Substitutions in a nanobody against a head-tail connector protein

The target is the head-tail connector protein of Pediococcus pentosaceus.

Target sequence: MTNYKLDDAKKEELVEMLRDSLRLPGDIDAKLLNMYVLSSVQYVLNSINDEQTFDAVVASDLFNFVVVDYATLLYSNRGGVNVPITDNIKSALLQLNSYGY

Starting nanobody, numbered sequentially along the chain: QVQLQESGGGLVQAGGSLRLSCAASGSGFDILAMGWYRQAPGKEREFVAGIDYDGSANYADSVKGRFTISRDNAKNTVYLQMNSLKPEDTAVYYCAVNVVETDDDGYILLGQFDYWGQGTQVTVSS

Folding the sequences together gives this model.
Amino acid sequence: MTNYKLDDAKKEELVEMLRDSLRLPGDIDAKLLNMYVLSSVQYVLNSINDEQTFDAVVASDLFNFVVVDYATLLYSNRGGVNVPITDNIKSALLQLNSYGY
Amino acid sequence: QVQLQESGGGLVQAGGSLRLSCAASGSGFDILAMGWYRQAPGKEREFVAGIDYDGSANYADSVKGRFTISRDNAKNTVYLQMNSLKPEDTAVYYCAVNVVETDDDGYILLGQFDYWGQGTQVTVSS
């Protein structure tokens, strides 16, 4: 399990959701927000046991929620490398792992 | 892959100063966050300081006002200036980074996305 192609339209959707979650003006550096989104996507997909479920996971609303929620957490703790996840994120990851049954 | 090279640890008397450095090398990555953690014998590893890509820094309460983190994006290097050192600062200090790796086709490379240095010992004698 070494890679995943995140569709550009999906990435843009997640970035806009993150921008809205953070209530940032539209002039915030898009590269920084892209990095937070991609870091969060990496974390979430690394937490999924079966990579054959990735497409179903990525298509779900729950994925969008957990990616944006974790990216928001990372942004709020800027500079942290090992930021602990919340109970809500942990529950969402468990649910995402049930996909593909 | 990312490799981290730490330097600057050592033995210092209480009230003294040290400067730690950590350089990240490799290819195919962007570094979102860089930081320092420490672990004293018999204790859990704890956050010390971190700095993100735009230079925003956070510190553990125990080091605020004494430690300063900075980052040179051109060299992919993070520094920790440690002033007014106390014996309780004695620990192995680990450099850590959070990276995003993508290939030329836009694939996000999964697997290891946080990288840790080998650790450098800081010993503060009373």

All structures and binding effects described here are computed, not measured.

Q: Would p.Asn58Tyr in CDR2 be a step backward for this binder?

A: Yes, predicted binding worsens. Asn58 hydrogen-bonds to the backbone of target Arg78. Tyrosine instead lies against that arginine and bonds to it differently, while binder Ser56 loses its packing there and Asp52 gains a salt bridge. This mixed exchange does not clearly explain the decline.

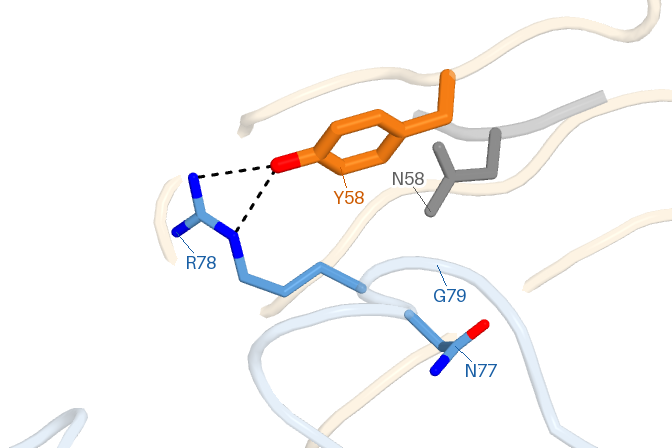
The p.Asn58Tyr site beside target Asn77, Arg78 and Gly79, with the old side chain gray, the new one orange and target residues blue. In every panel, a dashed line is a polar contact in that particular model; only those that persist from model to model count as bonds in the text.

Q: Do p.Ile108Val and p.Leu109Tyr, together in CDR3, improve, impair or maintain binding?

A: They likely improve it, and this mutant becomes the reference. Valine keeps the backbone pairing with target Tyr4 but gives up Leu6 and Leu38, and Tyr109 loses leucine's backbone bond to target Gln42. The benefit may arise elsewhere: binder Gly106 now pairs with the backbone of target Leu6, and binder Asp30 forms a salt bridge with target Lys31.

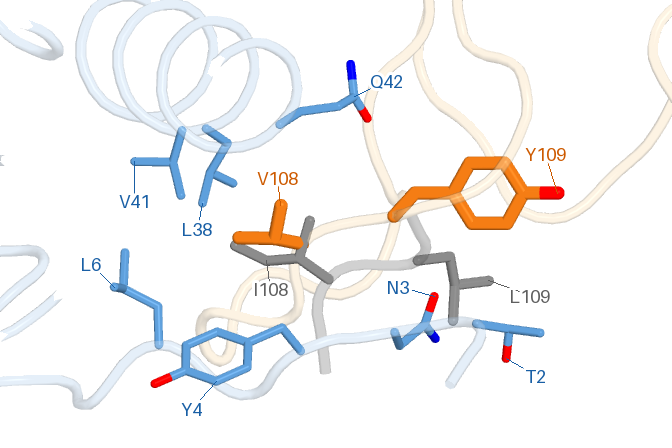
The p.Ile108Val and p.Leu109Tyr sites with target Tyr4, Leu6, Val41 and Gln42.

Q: Should p.Leu32Ile in CDR1 be considered a downgrade from the reference?

A: Yes, a predicted downgrade. Both isomers rest against target Met35 and Tyr36, but binder Asn98 switches its hydrogen bond from target Ser39 to the Val81 backbone, and binder Asp114 leaves Val81. Branching nearer the backbone may subtly shift the fit.

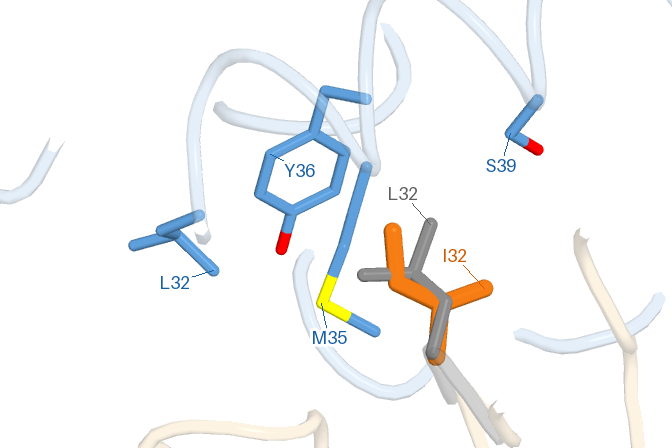
The p.Leu32Ile site with target Met35, Tyr36 and Ser39.

Q: Would the nanobody bind better or worse after p.Ile31Val in CDR1 and p.Leu110His in CDR3?

A: Worse, by prediction. Position 31 only grazes target Met35 either way. Leu110 nestles between the target's N-terminal residues and its Leu45 and Phe54, pairing backbones with Thr2. The more polar histidine bonds to target Asn46 but abandons the N-terminus, a plausible cause that the paired substitutions leave unproven.

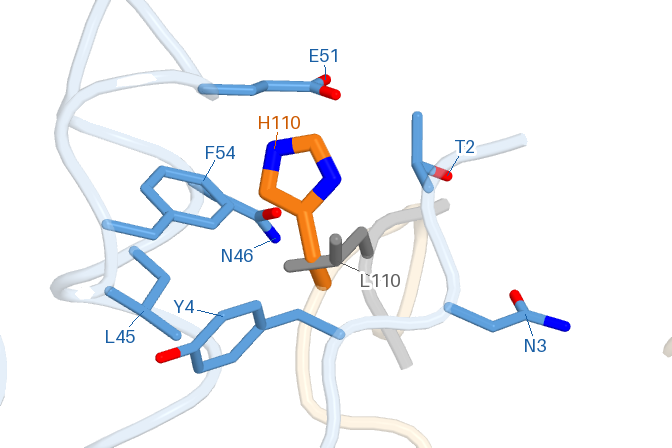
The p.Leu110His site with target Thr2, Leu45, Asn46 and Phe54.

Q: What verdict would you give p.Ile51Gln in CDR2?

A: Unfavourable; computed binding goes down. Both residues merely brush target Gly79, so the contacts offer no explanation. This position usually faces the nanobody's core, where a polar amide may fit poorly.

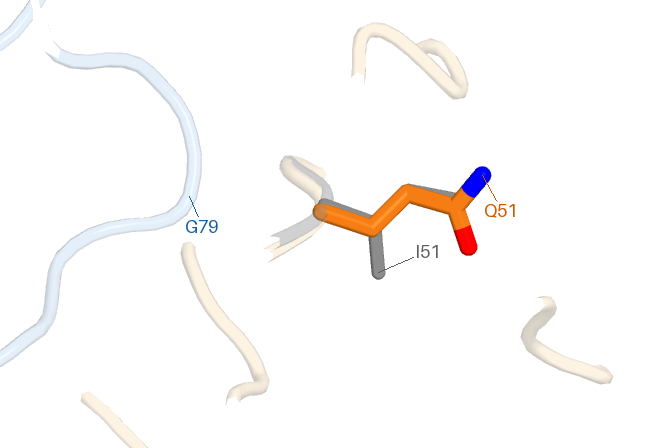
The p.Ile51Gln site near target Gly79.

Q: Is p.Gly35Arg in CDR1 affinity-enhancing, affinity-reducing or affinity-neutral?

A: Strongly affinity-reducing in the prediction, with no reliable bound arrangement emerging. Gly35 just reaches target Gly79, and there is probably no room for arginine beneath that loop.

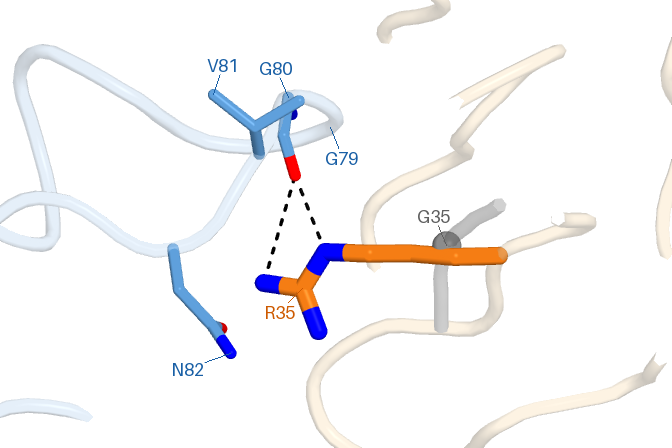
The p.Gly35Arg site with target Gly79, Gly80, Val81 and Asn82.

Q: Would p.Leu32Lys in CDR1 with p.Tyr109Arg in CDR3 be a step backward?

A: No, the prediction is more like standing still, and the reference is retained. Lysine preserves the contacts with target Met35 and Tyr36, presumably through its hydrocarbon stem, and adds Ser39. Arg109 engages target Gln42 and Asn46 more closely than tyrosine does. Binder Ser56 and Asn58 lose their bonds to target Arg78, so gains and losses may cancel.

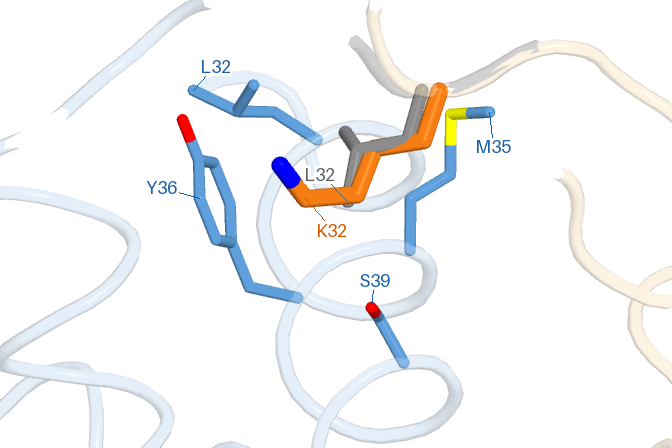
The p.Leu32Lys site with target Met35, Tyr36 and Ser39.

Q: Do p.Met34Asn in CDR1 and p.Phe113Thr in CDR3 improve, impair or maintain binding?

A: They likely impair it. Phe113 covers target Gln42, Tyr43 and Asn46, whereas the small threonine reaches only Gln42. Position 34 hardly meets the target, but replacing this normally buried methionine could also contribute.

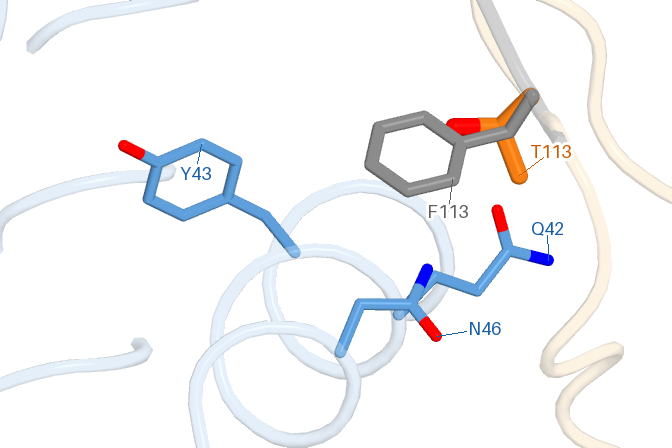
The p.Phe113Thr site with target Gln42, Tyr43 and Asn46.

Q: Is the mutant with p.Asp52Phe in CDR2 and p.Phe113Tyr in CDR3 a downgrade?

A: Yes, a large predicted downgrade. Asp52 hydrogen-bonds to target Tyr36 and forms a salt bridge with Arg78. Phenylalanine touches both but can supply neither interaction. Tyr113 also loses target Tyr43, so the cost may be shared.

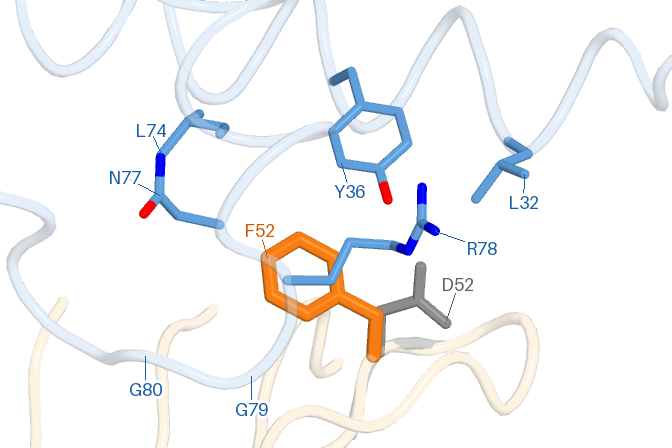
The p.Asp52Phe site with target Tyr36, Arg78 and Gly79.

Q: Would binding be better or worse after p.Leu32Gly in CDR1 and p.Leu110Ile in CDR3?

A: Far worse, apparently, as the modelled complex becomes uncertain. Glycine has no side chain to cover target Met35 and Tyr36, and isoleucine may fit differently beside target Leu45 and Phe54. Either could be responsible.

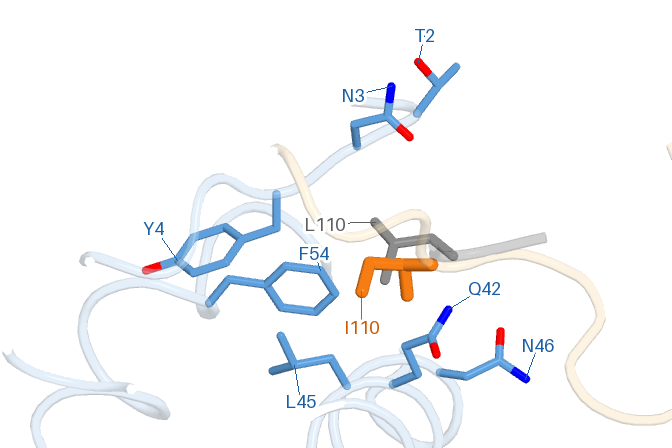
The p.Leu110Ile site with target Thr2, Leu45 and Phe54.

Q: What is the verdict on p.Asp52Asn in CDR2 with p.Asp105Ser in CDR3?

A: Very unfavourable; predicted binding falls steeply, without a trustworthy structure. Asp105 bonds to target Lys5 through its backbone, which serine could also do. Asparagine keeps the size of Asp52 but not its charge, making the salt bridge to target Arg78 the likelier casualty, though both substitutions remove a negative charge.

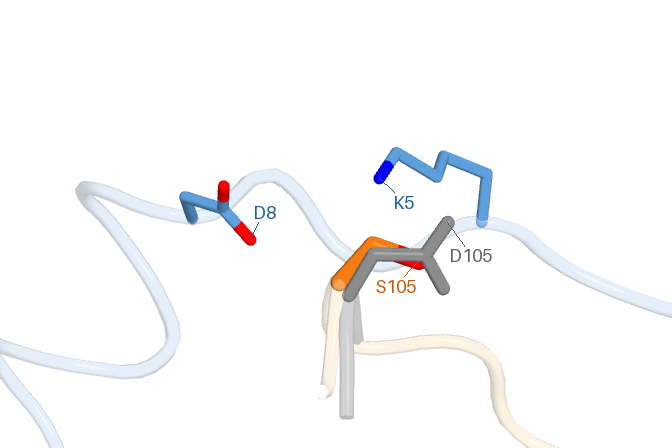
The p.Asp105Ser site with target Lys5 and Asp8.

Q: How would you categorise the effect of p.Asp52Tyr alone on affinity?

A: Sharply affinity-reducing, by computation, and the binder cannot be placed with confidence. This mutant isolates position 52. Together with the phenylalanine and asparagine mutants, it suggests that target Tyr36 and Arg78 need a compact, negatively charged partner.

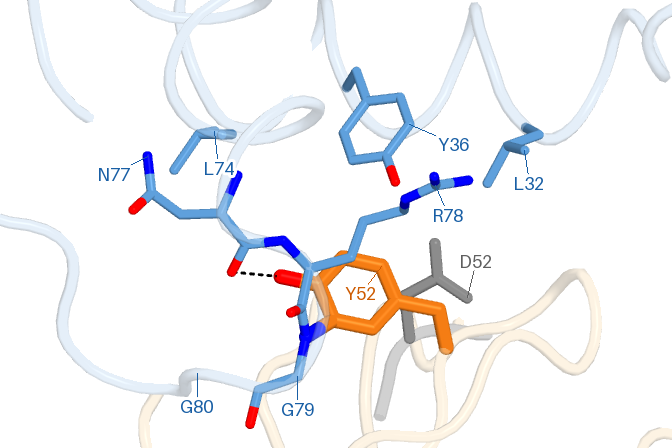
The p.Asp52Tyr site with target Tyr36, Arg78 and Gly79.

Q: Would p.Ser56Gly in CDR2 be a step backward?

A: No, a predicted step forward, giving a new reference. Serine's hydrogen bond to target Arg78 disappears, as does that of binder Asn58, while Asp52 settles against target Tyr36. Binder Asp54 also approaches the like-charged target Asp29. These contacts hardly explain a gain; perhaps glycine eases the CDR2 turn.

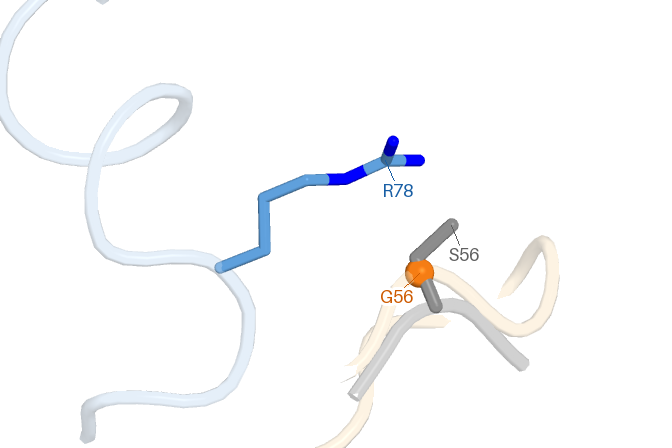
The p.Ser56Gly site beside target Arg78.

Q: Do p.Ile31Phe in CDR1 and p.Gly111Tyr in CDR3 improve, impair or maintain binding?

A: They likely impair it. Phe31 stays as peripheral to target Met35 as isoleucine, and Tyr111 adds contact with target Thr2. No lost contact accounts for the result, although the rings may strain their loops.

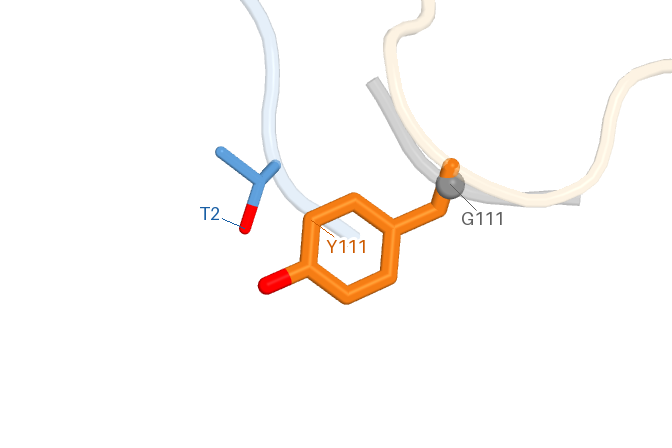
The p.Gly111Tyr site beside target Thr2.

Q: Should p.Asn98Arg with p.Asp114Met, both in CDR3, count as a downgrade?

A: No, a predicted upgrade, and the reference now includes both. Asn98 bonds only to target Ser39. Arginine keeps that bond, reaches farther to bond with Tyr70 and the Val81 backbone, and lies along Leu74. Met114 extends aspartate's contact with target Val81 to Asn82 and offers the valine a nonpolar neighbour. Their separate contributions are unknown.

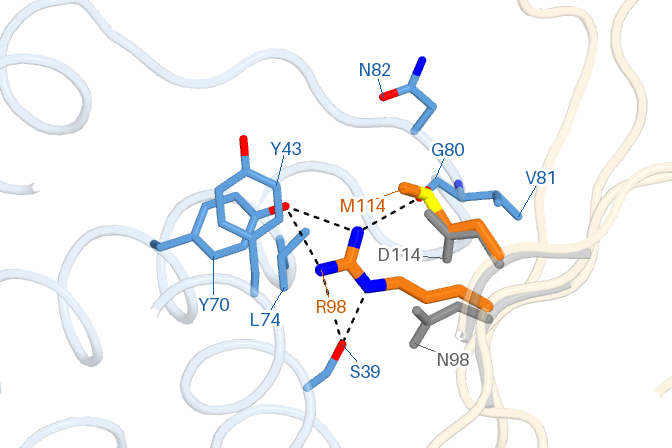
The p.Asn98Arg and p.Asp114Met sites with target Ser39, Tyr70, Leu74, Val81 and Asn82.

Q: Would the nanobody bind better or worse after p.Gly50Tyr in CDR2 and p.Gly106Ser in CDR3?

A: Much worse, according to the prediction. Ser106 keeps the backbone pairing with target Leu6 and adds a bond to Asp8. Tyr50 presses against target Gly79, Gly80 and Val81, where glycine leaves space. Binder Ala96 loses target Val81, and Arg98 loses target Tyr70 and Leu74, suggesting that the ring disturbs the fit of this loop, although serine is not cleared.

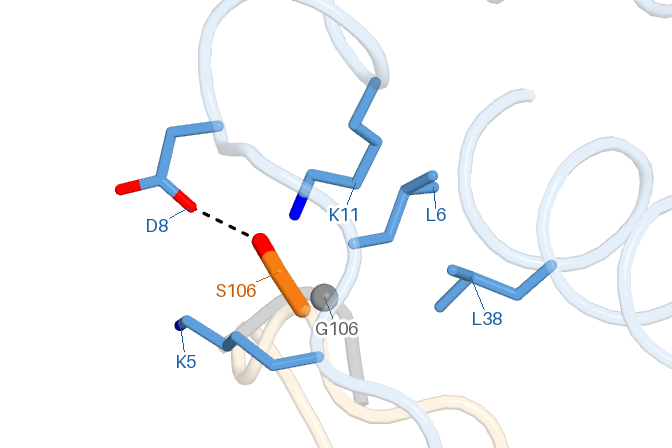
The p.Gly106Ser site with target Lys5, Leu6 and Asp8.

The best design carries p.Ser56Gly, p.Asn98Arg, p.Ile108Val, p.Leu109Tyr and p.Asp114Met, and is predicted to bind far better than the starting nanobody.

Final sequence: QVQLQESGGGLVQAGGSLRLSCAASGSGFDILAMGWYRQAPGKEREFVAGIDYDGGANYADSVKGRFTISRDNAKNTVYLQMNSLKPEDTAVYYCAVRVVETDDDGYVYLGQFMYWGQGTQVTVSS

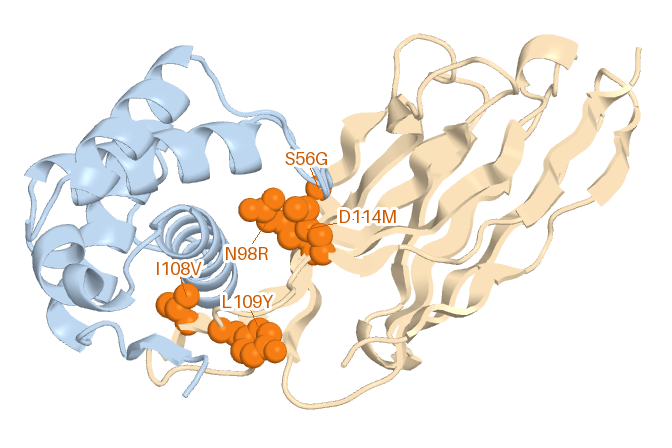
The final complex, with the target pale blue, the binder pale orange and side chains that differ from the start as orange spheres.

For this target, the predictions favor a CDR3 that pairs its backbone with target Thr2, Tyr4 and Leu6 through binder positions 110, 108 and 106. They favor leucine at 110 against target Leu45 and Phe54, phenylalanine at 113 against target Tyr43, and valine at 108 combined with tyrosine at 109. A long hydrogen-bond donor at 98, paired with a nonpolar chain at 114, suits the region around target Tyr70 and Val81.

In the other loops, the predictions favor aspartate at binder position 52 facing target Tyr36 and Arg78, glycine at 56, asparagine at 58, isoleucine at 51, and a leucine-like chain at 32 over target Met35. They argue against removing the charge at 52 and against bulk at 35, and probably at 50, where the target's Gly79 loop appears to need room.